Q: The target is a putative pre-16S rRNA nuclease from Chloroflexota.

Target sequence: MDNLSANFPGKLLGIDHGLKVIGFATCDRIGLIATPLAVHYRTSKREDFAFINTLIEKYEIAALVVGMPPRPPDFEGHSQSDTVRLWGQRLAGAVSIPVYFWDEGLTSVDAEELLRDTDQDVPERIDAHAAAVMLQSFLDALRDSGIDWPEQVTAIEE

Starting minibinder sequence: SRELLRKIVKYTQEIIDFMEEEDLPTLTSKFKNGDRKFRLDVTLIEEAPEPSEDPIYRITVTEIPV

Predicted structure:
């Protein structure tokens, strides 16, 4: 293991939340390249979180990165960002590793444009690719922009 | 007018998504379009009996004072 990997926590799991489907991506142990990993068709929060815990164990995930969609400034209601925030806070209570939010949501929209340029089956892979685009933007920001890691998500109880 | 319609569609879907995630039967939200302000009321009228069927929502948009 070289010196560059000593400060990175290990493999990350990027998560693109959806009402029906959750997309997942992972990266290498030193955070160079994010790749699509899986999609999960939601059943219940409890079962969804259990599935995430199986991925954490199977792929030796060190931390979770949940994509945060943008909040429209002209909307005084419960936006998609509020939905994802509550879900992520509950997730943080259901796993034993750190959870982070990453709010480069416009990058997730670009994932659909990327899929239109490929031969791949769009419905089956779109959510996993969205997760990979989001995770890659996080990795690039840490490496290229020199940002500090975001504050860890605080769990809430239900 | 097209921008207003686009916002109504977008925000209604976001409200419905939140209502479904949190099992809420009704929700009221507000938004602006330019200098005008609107109230958006969404109410679940009929649940989907099967996953392949769509629930029925009542949607009311009311212009309100800024």
């Amino acid at each position: 293991m070289d010196n560059l990997s000593a400060n990175f926590p290990g493999k990350l799991l990027g998560i693109d939340h959806g009402l029906k489907v959750i997309g997942f991506a992972t990266c290498d142990r030193i955070g160079l390249i994010a790749t699509p990993l899986a999609v999960h068709y939601r059943t219940s929060k409890r079962e969804d979180f259990a599935f995430i815990n199986t991925l954490i164990e199977k792929y030796e995930i060190a931390a979770l990165v949940v994509g945060m969609p943008p909040r429209p400034p002209d909307f005084e209601g419960h936006s998609q960002s509020d939905t994802v925030r509550l879900w992520g806070q509950r997730l943080a209570g259901a796993v034993s590793i750190p959870v982070y939010f990453w709010d480069e949501g416009l990058t997730s929209v670009d994932a659909e444009e990327l899929l239109r340029d490929t031969d791949q089956d769009v419905p089956e892979r779109i959510d996993a690719h969205a997760a990979a685009v989001m995770l890659q933007s996080f990795l690039d920001a840490l490496r290229d922009s020199g940002i500090d890691w975001p504050e860890q998500v605080t769990a809430i109880e239900e | 007018s097209r921008e207003l319609l686009r916002k109504i569609v977008k925000y209604t879907q976001e409200i419905i998504d939140f209502m479904e995630e949190e099992d809420l039967p009704t929700l009221t939200s507000k938004f602006k379009n330019g200098d005008r302000k609107f109230r958006l009321d969404v109410t679940l009228i009929e649940e989907a009996p099967e996953p392949s069927e769509d629930p029925i929502y009542r949607i009311t948009v009311t212009e309100i004072p800024v």

A: Every judgment of binding here comes from a predicted interface score, and the structures too are computed, not measured.

Q: With the starting design as the template, what does Y11->E/L27->V do?

A: Predicted affinity decreases sharply. In the template, Y11 on the binder's first helix rests against target P72, D74 and F75 and hydrogen-bonds to D74, while L27 on the first strand meets target H78. The variant cannot be placed reliably. Trading an aromatic ring for a negative charge beside D74 is a plausible cause, but the two changes are not separated.

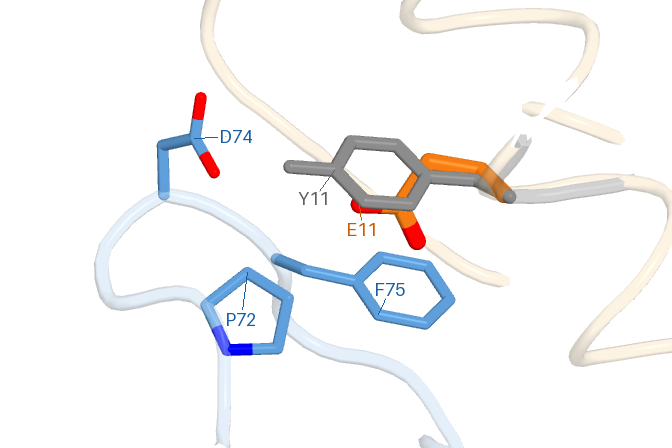
Y11->E is overlaid on the template's pose near target P72, D74 and F75, with the old side chain gray, the new one orange and target residues blue. Throughout, dashed lines are the polar contacts of just the one model drawn; the discussion ignores those that don't recur across predictions.

Q: What about I15->V/E20->R?

A: This variant is far less likely to bind, by the model, and has no dependable pose. On the template's helix, I15 touches target F75 and E20 touches target L19. Valine may fall short of F75, or arginine may sit poorly near the positive target K20.

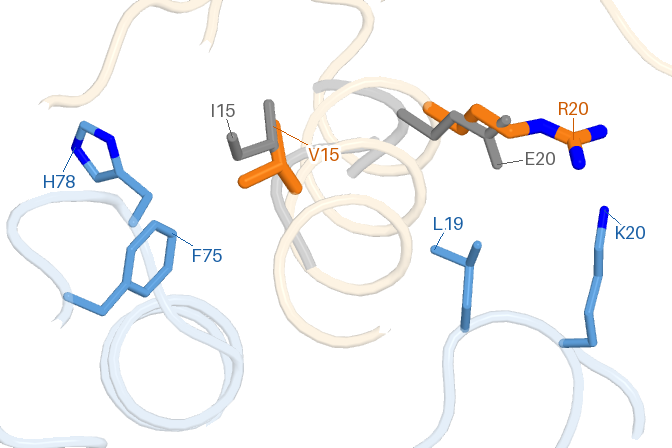
I15->V/E20->R is overlaid on the template's pose with target L19, K20, F75 and H78.

Q: How does Y11->Q/E21->M fare?

A: It is far inferior by the score. Binder E21, also on the helix, forms salt bridges with target R42 and K45 and lies against T83. Methionine cannot pair with those charges, and glutamine lacks the ring of Y11. Either loss could explain why no clear binding position emerges.

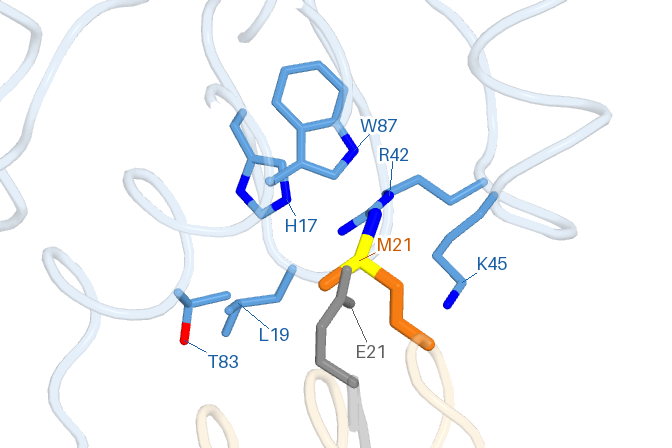
E21->M is shown among target residues including R42, K45, T83 and W87.

Q: And Y11->W alone?

A: It is expected to reduce affinity greatly, and the binder's placement becomes uncertain. An aromatic ring is apparently not enough. Tryptophan is bulkier and lacks the tyrosine hydroxyl, so it may neither fit against target P72 and F75 nor keep the hydrogen bond to D74.

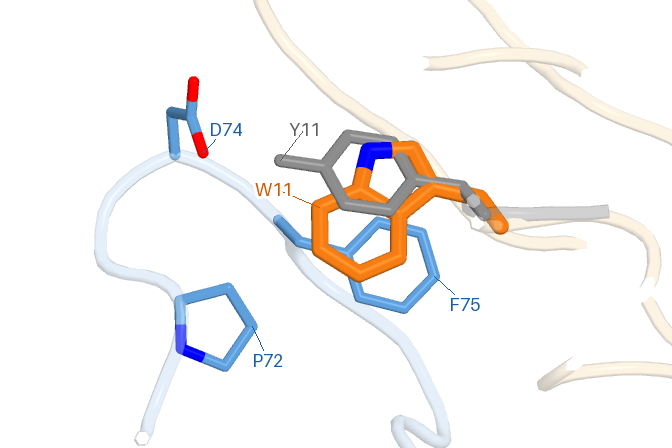
Y11->W is shown beside target P72, D74 and F75.

Q: What happens with F18->L/E20->V?

A: Predicted affinity decreases steeply. The template's F18 reaches from the helix to target H78, T83 and L86, a surface that leucine may cover less well. Valine, replacing the residue next to target L19, is also a poor helix former. Without a trustworthy pose, the blame cannot be divided.

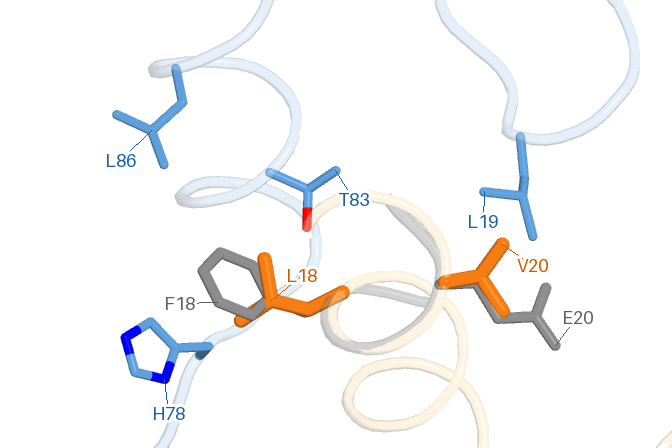
F18->L/E20->V is overlaid on the template's pose with target L19, H78, T83 and L86.

Q: How does Y11->M/K30->N compare?

A: By the model, it is much less likely to bind, with no settled arrangement on the target. Binder K30, on the first strand, lies against target E76 and shares a backbone hydrogen bond with it. Asparagine could in principle keep that bond, so the missing tyrosine is the likelier cause, though it is not isolated here.

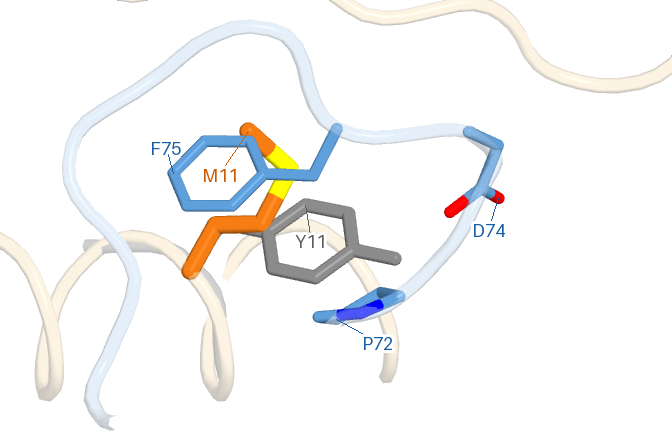
Y11->M is overlaid on the template's pose near target P72, D74 and F75.

Q: What does L27->T do?

A: Predicted affinity is about unchanged, and the template stays. Threonine makes no consistent contact where leucine touches target H78. Binder K30 and K37 lose their packing and salt bridge, respectively, with target E76, while binder F18 gains contact with target D82. The leucine seems dispensable, which points toward Y11->E as the trouble in the first variant.

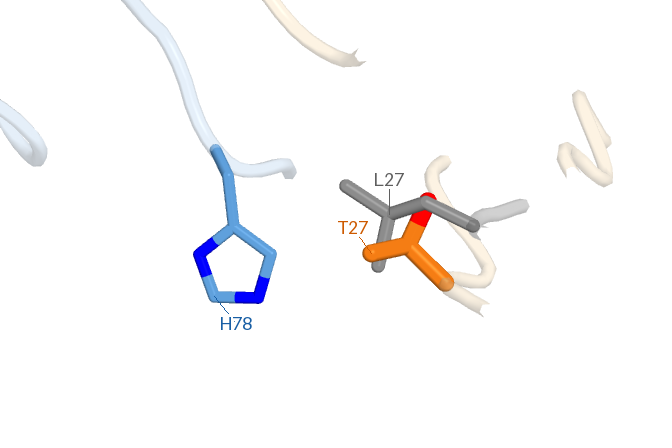
L27->T is shown next to target H78.

Q: And E21->D?

A: The variant is far inferior by the score and cannot be positioned with confidence. Aspartate keeps the charge but is one carbon shorter. It may fail to reach target R42, K45 and T83 as glutamate does, and it is also less favorable in a helix.

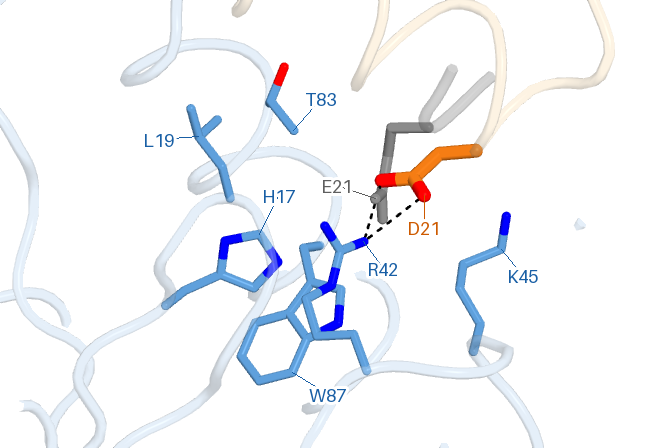
E21->D is shown among target residues including R42, K45 and T83.

Q: What about K37->R?

A: This change is expected to reduce affinity. K37, on the binder's second strand, forms a salt bridge with target E76. Arginine could supply the same charge, and the variant has no reliable pose, so the contacts do not explain the decline.

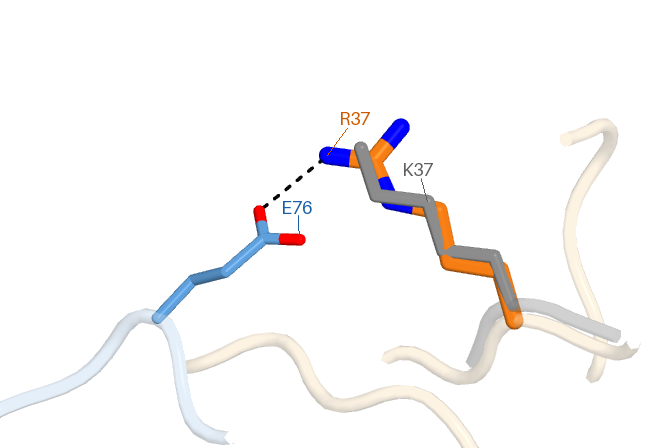
K37->R is shown with target E76.

Q: How does D17->M fare?

A: Predicted affinity increases greatly, and this variant becomes the template. The aspartate on the binder's helix only grazes target L19, whereas methionine settles against G18, L19 and Q80. A longer, nonpolar side chain probably covers this patch without the cost of burying a charge. Nearby, binder Q13 now meets target L19, binder F18 gains a backbone hydrogen bond to target T83, and binder E21 picks up target W87 while losing its salt bridge to R42.

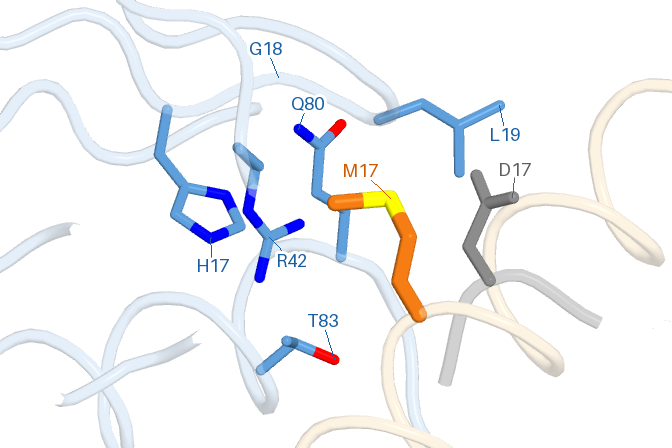
D17->M is shown among target residues including G18, L19, Q80 and T83.

Q: With M17 in place, what does F18->T do?

A: The binder becomes far less likely to bind, by the model. In the template, F18 lies against target H78, D82 and L86. Threonine is probably too small to span them, and its branching may disturb the helix. No convincing complex is predicted.

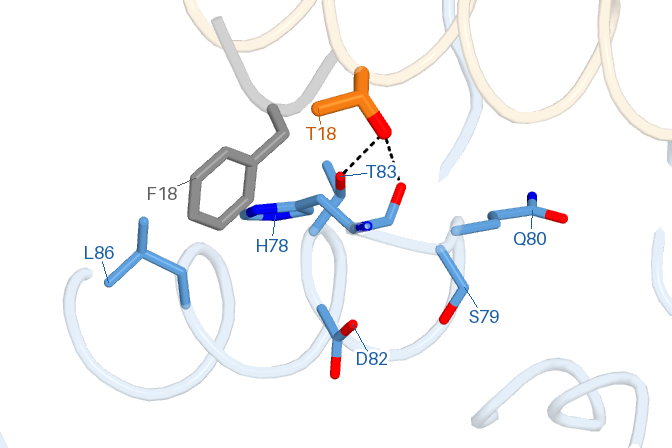
F18->T is shown among target residues including H78, D82, T83 and L86.

Q: And Y11->Q/K30->A?

A: Predicted affinity decreases sharply, leaving the pose unresolved. Glutamine can form hydrogen bonds but offers no ring to target P72 and F75, and alanine trims away the side chain next to target E76. The result fits a need for tyrosine, although both changes may contribute.

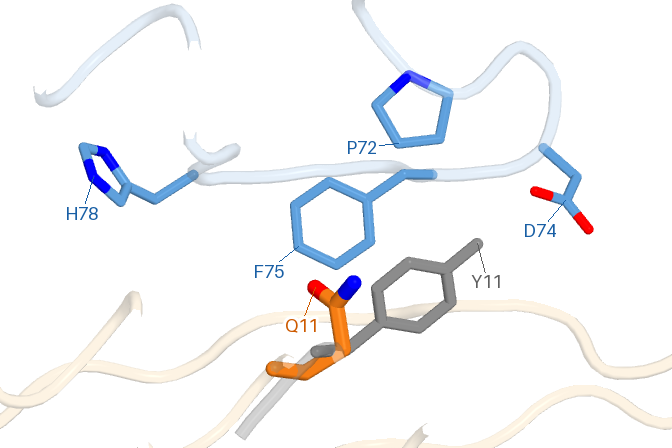
Y11->Q is shown with target P72, D74, F75 and H78.

Q: What happens with Y11->K/F18->N?

A: By the score it is far inferior, and the model finds no firm placement. Both aromatic rings on the helix give way to polar side chains, presumably removing the packing against target P72 and F75 at one site and H78 and L86 at the other.

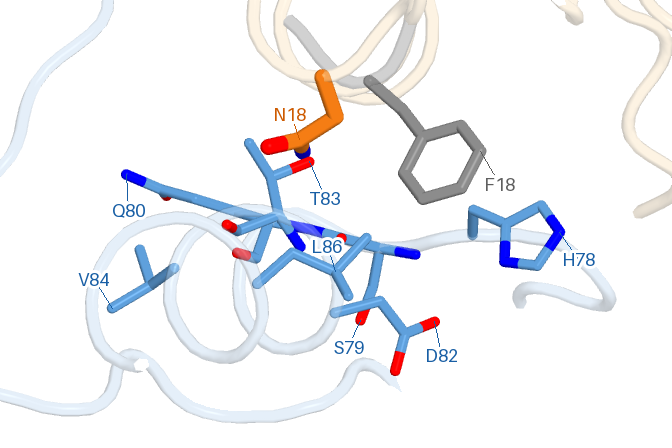
F18->N is overlaid on the template's pose among target residues including H78, D82, T83 and L86.

Q: What about Q13->P?

A: It is expected to reduce affinity severely. Binder Q13 touches target L19, but it also sits mid-helix, where proline cannot donate the usual backbone hydrogen bond. A distorted helix seems a likelier cause than the lost contact, though there is no dependable pose to confirm it.

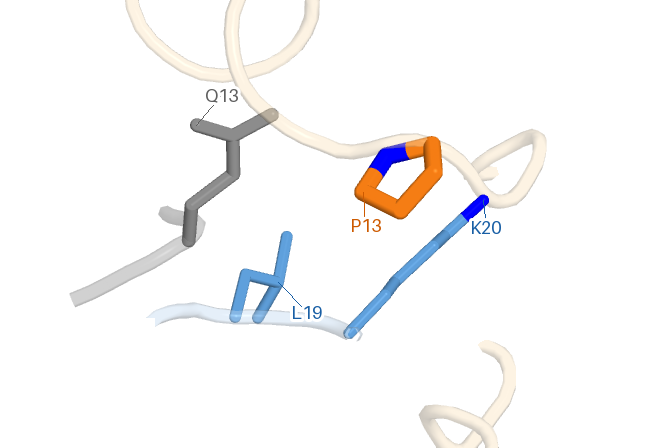
Q13->P is overlaid on the template's pose near target L19 and K20.

Q: How does E21->Q compare?

A: It is about level by the score, so the template keeps E21. That glutamate now makes salt bridges and backbone hydrogen bonds with target K45 and R90. Glutamine gives these up but still lies against target T83 and W87 and hydrogen-bonds to the T83 backbone, while binder F18 loses its own bond to T83. Taken with E21->D on the earlier template, this suggests that length and polarity matter more than charge.

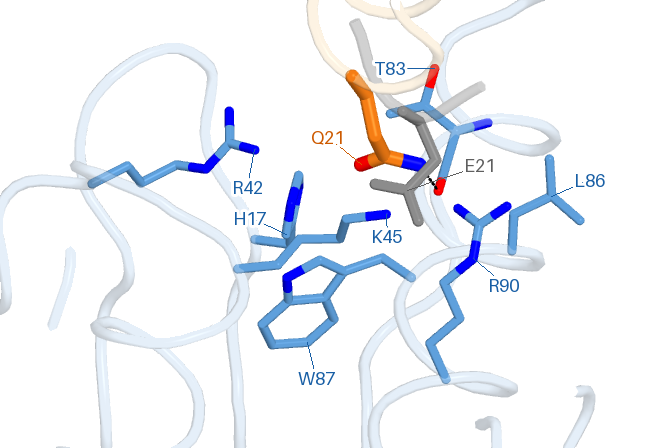
E21->Q is shown among target residues including K45, T83, W87 and R90.

Q: What does K10->Q/L27->D do?

A: The pair is expected to enhance affinity, and both changes enter the template. Binder position 10, on the helix, only brushes target P72 with either residue. On the strand, D27 hydrogen-bonds to target H78, which leucine scarcely reaches in the preceding template. Binder Q13 loses contact with target L19. The new hydrogen bond may explain the gain, but neither change is tested alone.

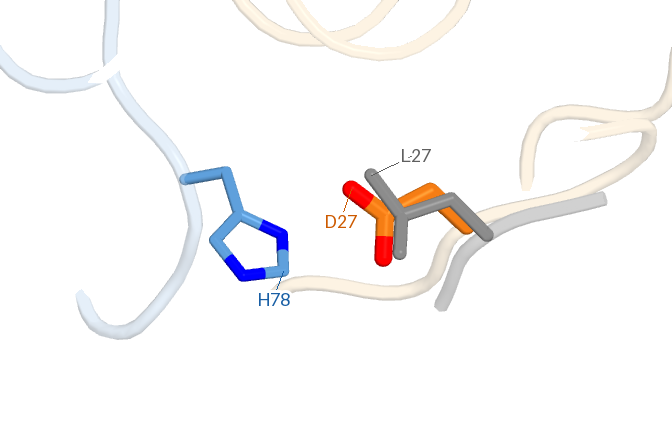
L27->D is shown beside target H78.

Q: And F31->H?

A: Predicted affinity decreases. F31 on the binder's first strand rests against target F75, whereas histidine only skims D74 and F75. The smaller, more polar ring probably makes a poorer partner for F75. Contacts also shift along the helix: among other differences, binder E21 gains a hydrogen bond to target H17 but loses its salt bridge to R90.

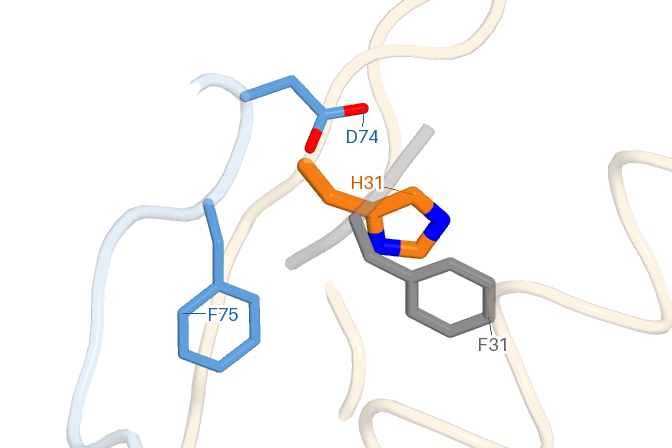
F31->H is shown with target D74 and F75.

Q: What about S29->G?

A: This variant is more likely to bind, by the model, and becomes the template. Serine on the binder's first strand lies against target F75, while glycine only lightly touches F75, E76 and G77. Binder Y11 gains packing against target D74. Removing the side chain may let the target loop settle more comfortably, but the contacts alone do not clearly explain the gain.

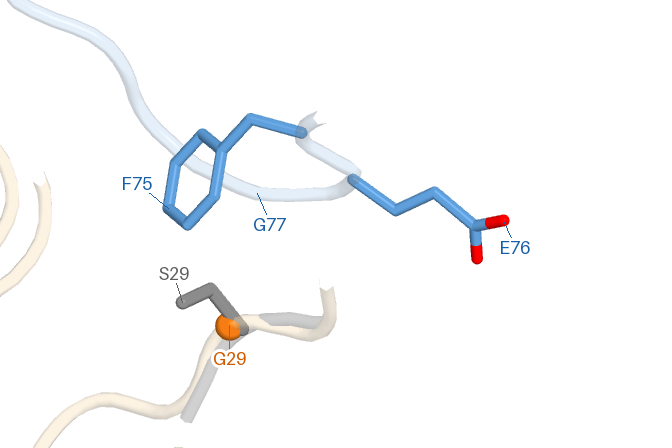
S29->G is shown beside target F75, E76 and G77.

Q: Which design ranks best overall?

A: The one carrying K10->Q/D17->M/L27->D/S29->G. It is far superior to the start by the score, and its interface is predicted with confidence.

Its sequence is: SRELLRKIVQYTQEIIMFMEEEDLPTDTGKFKNGDRKFRLDVTLIEEAPEPSEDPIYRITVTEIPV

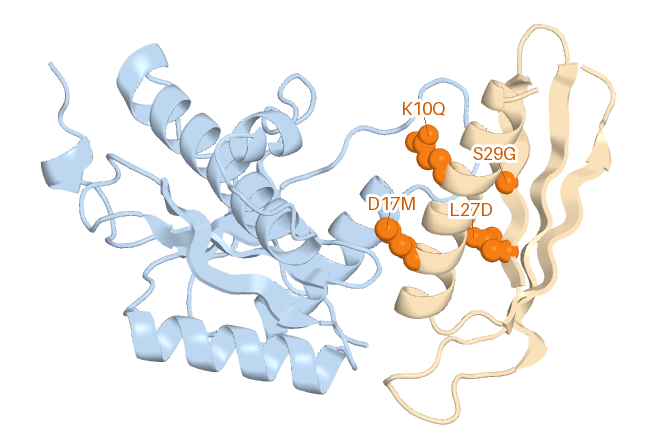
The whole final complex is shown with the target pale blue, the binder pale orange and side chains that differ from the start as orange spheres.

Q: What does this target want from a binder?

A: The predictions favor a close fit around the target loop from P72 to H78. Binder Y11, I15 and F31 gather around target F75, with Y11 also hydrogen-bonding to D74. The backbones of binder K30 and K32 pair with target E76 and D74, and binder K37 and K7 offer those same acids salt bridges. Glycine is preferred to serine at binder position 29. Aspartate at 27 appears to suit target H78, though its benefit is seen only alongside Q10.

Further along the binder's helix, the model favors a long nonpolar methionine at 17 against target L19 and Q80, and phenylalanine at 18 against target H78 and L86. Binder position 21 takes glutamate or glutamine, both long enough to reach target T83 and W87. Binder E14 contacts target S79 and Q80, and binder E22 and D54 pair with target R90 and K20, but no variant tests these three.

The predictions argue against replacing binder Y11, even with tryptophan, shrinking F18, making F31 more polar or putting proline in the helix. Keeping the charge is no guarantee either, since both E21->D and K37->R decrease predicted affinity.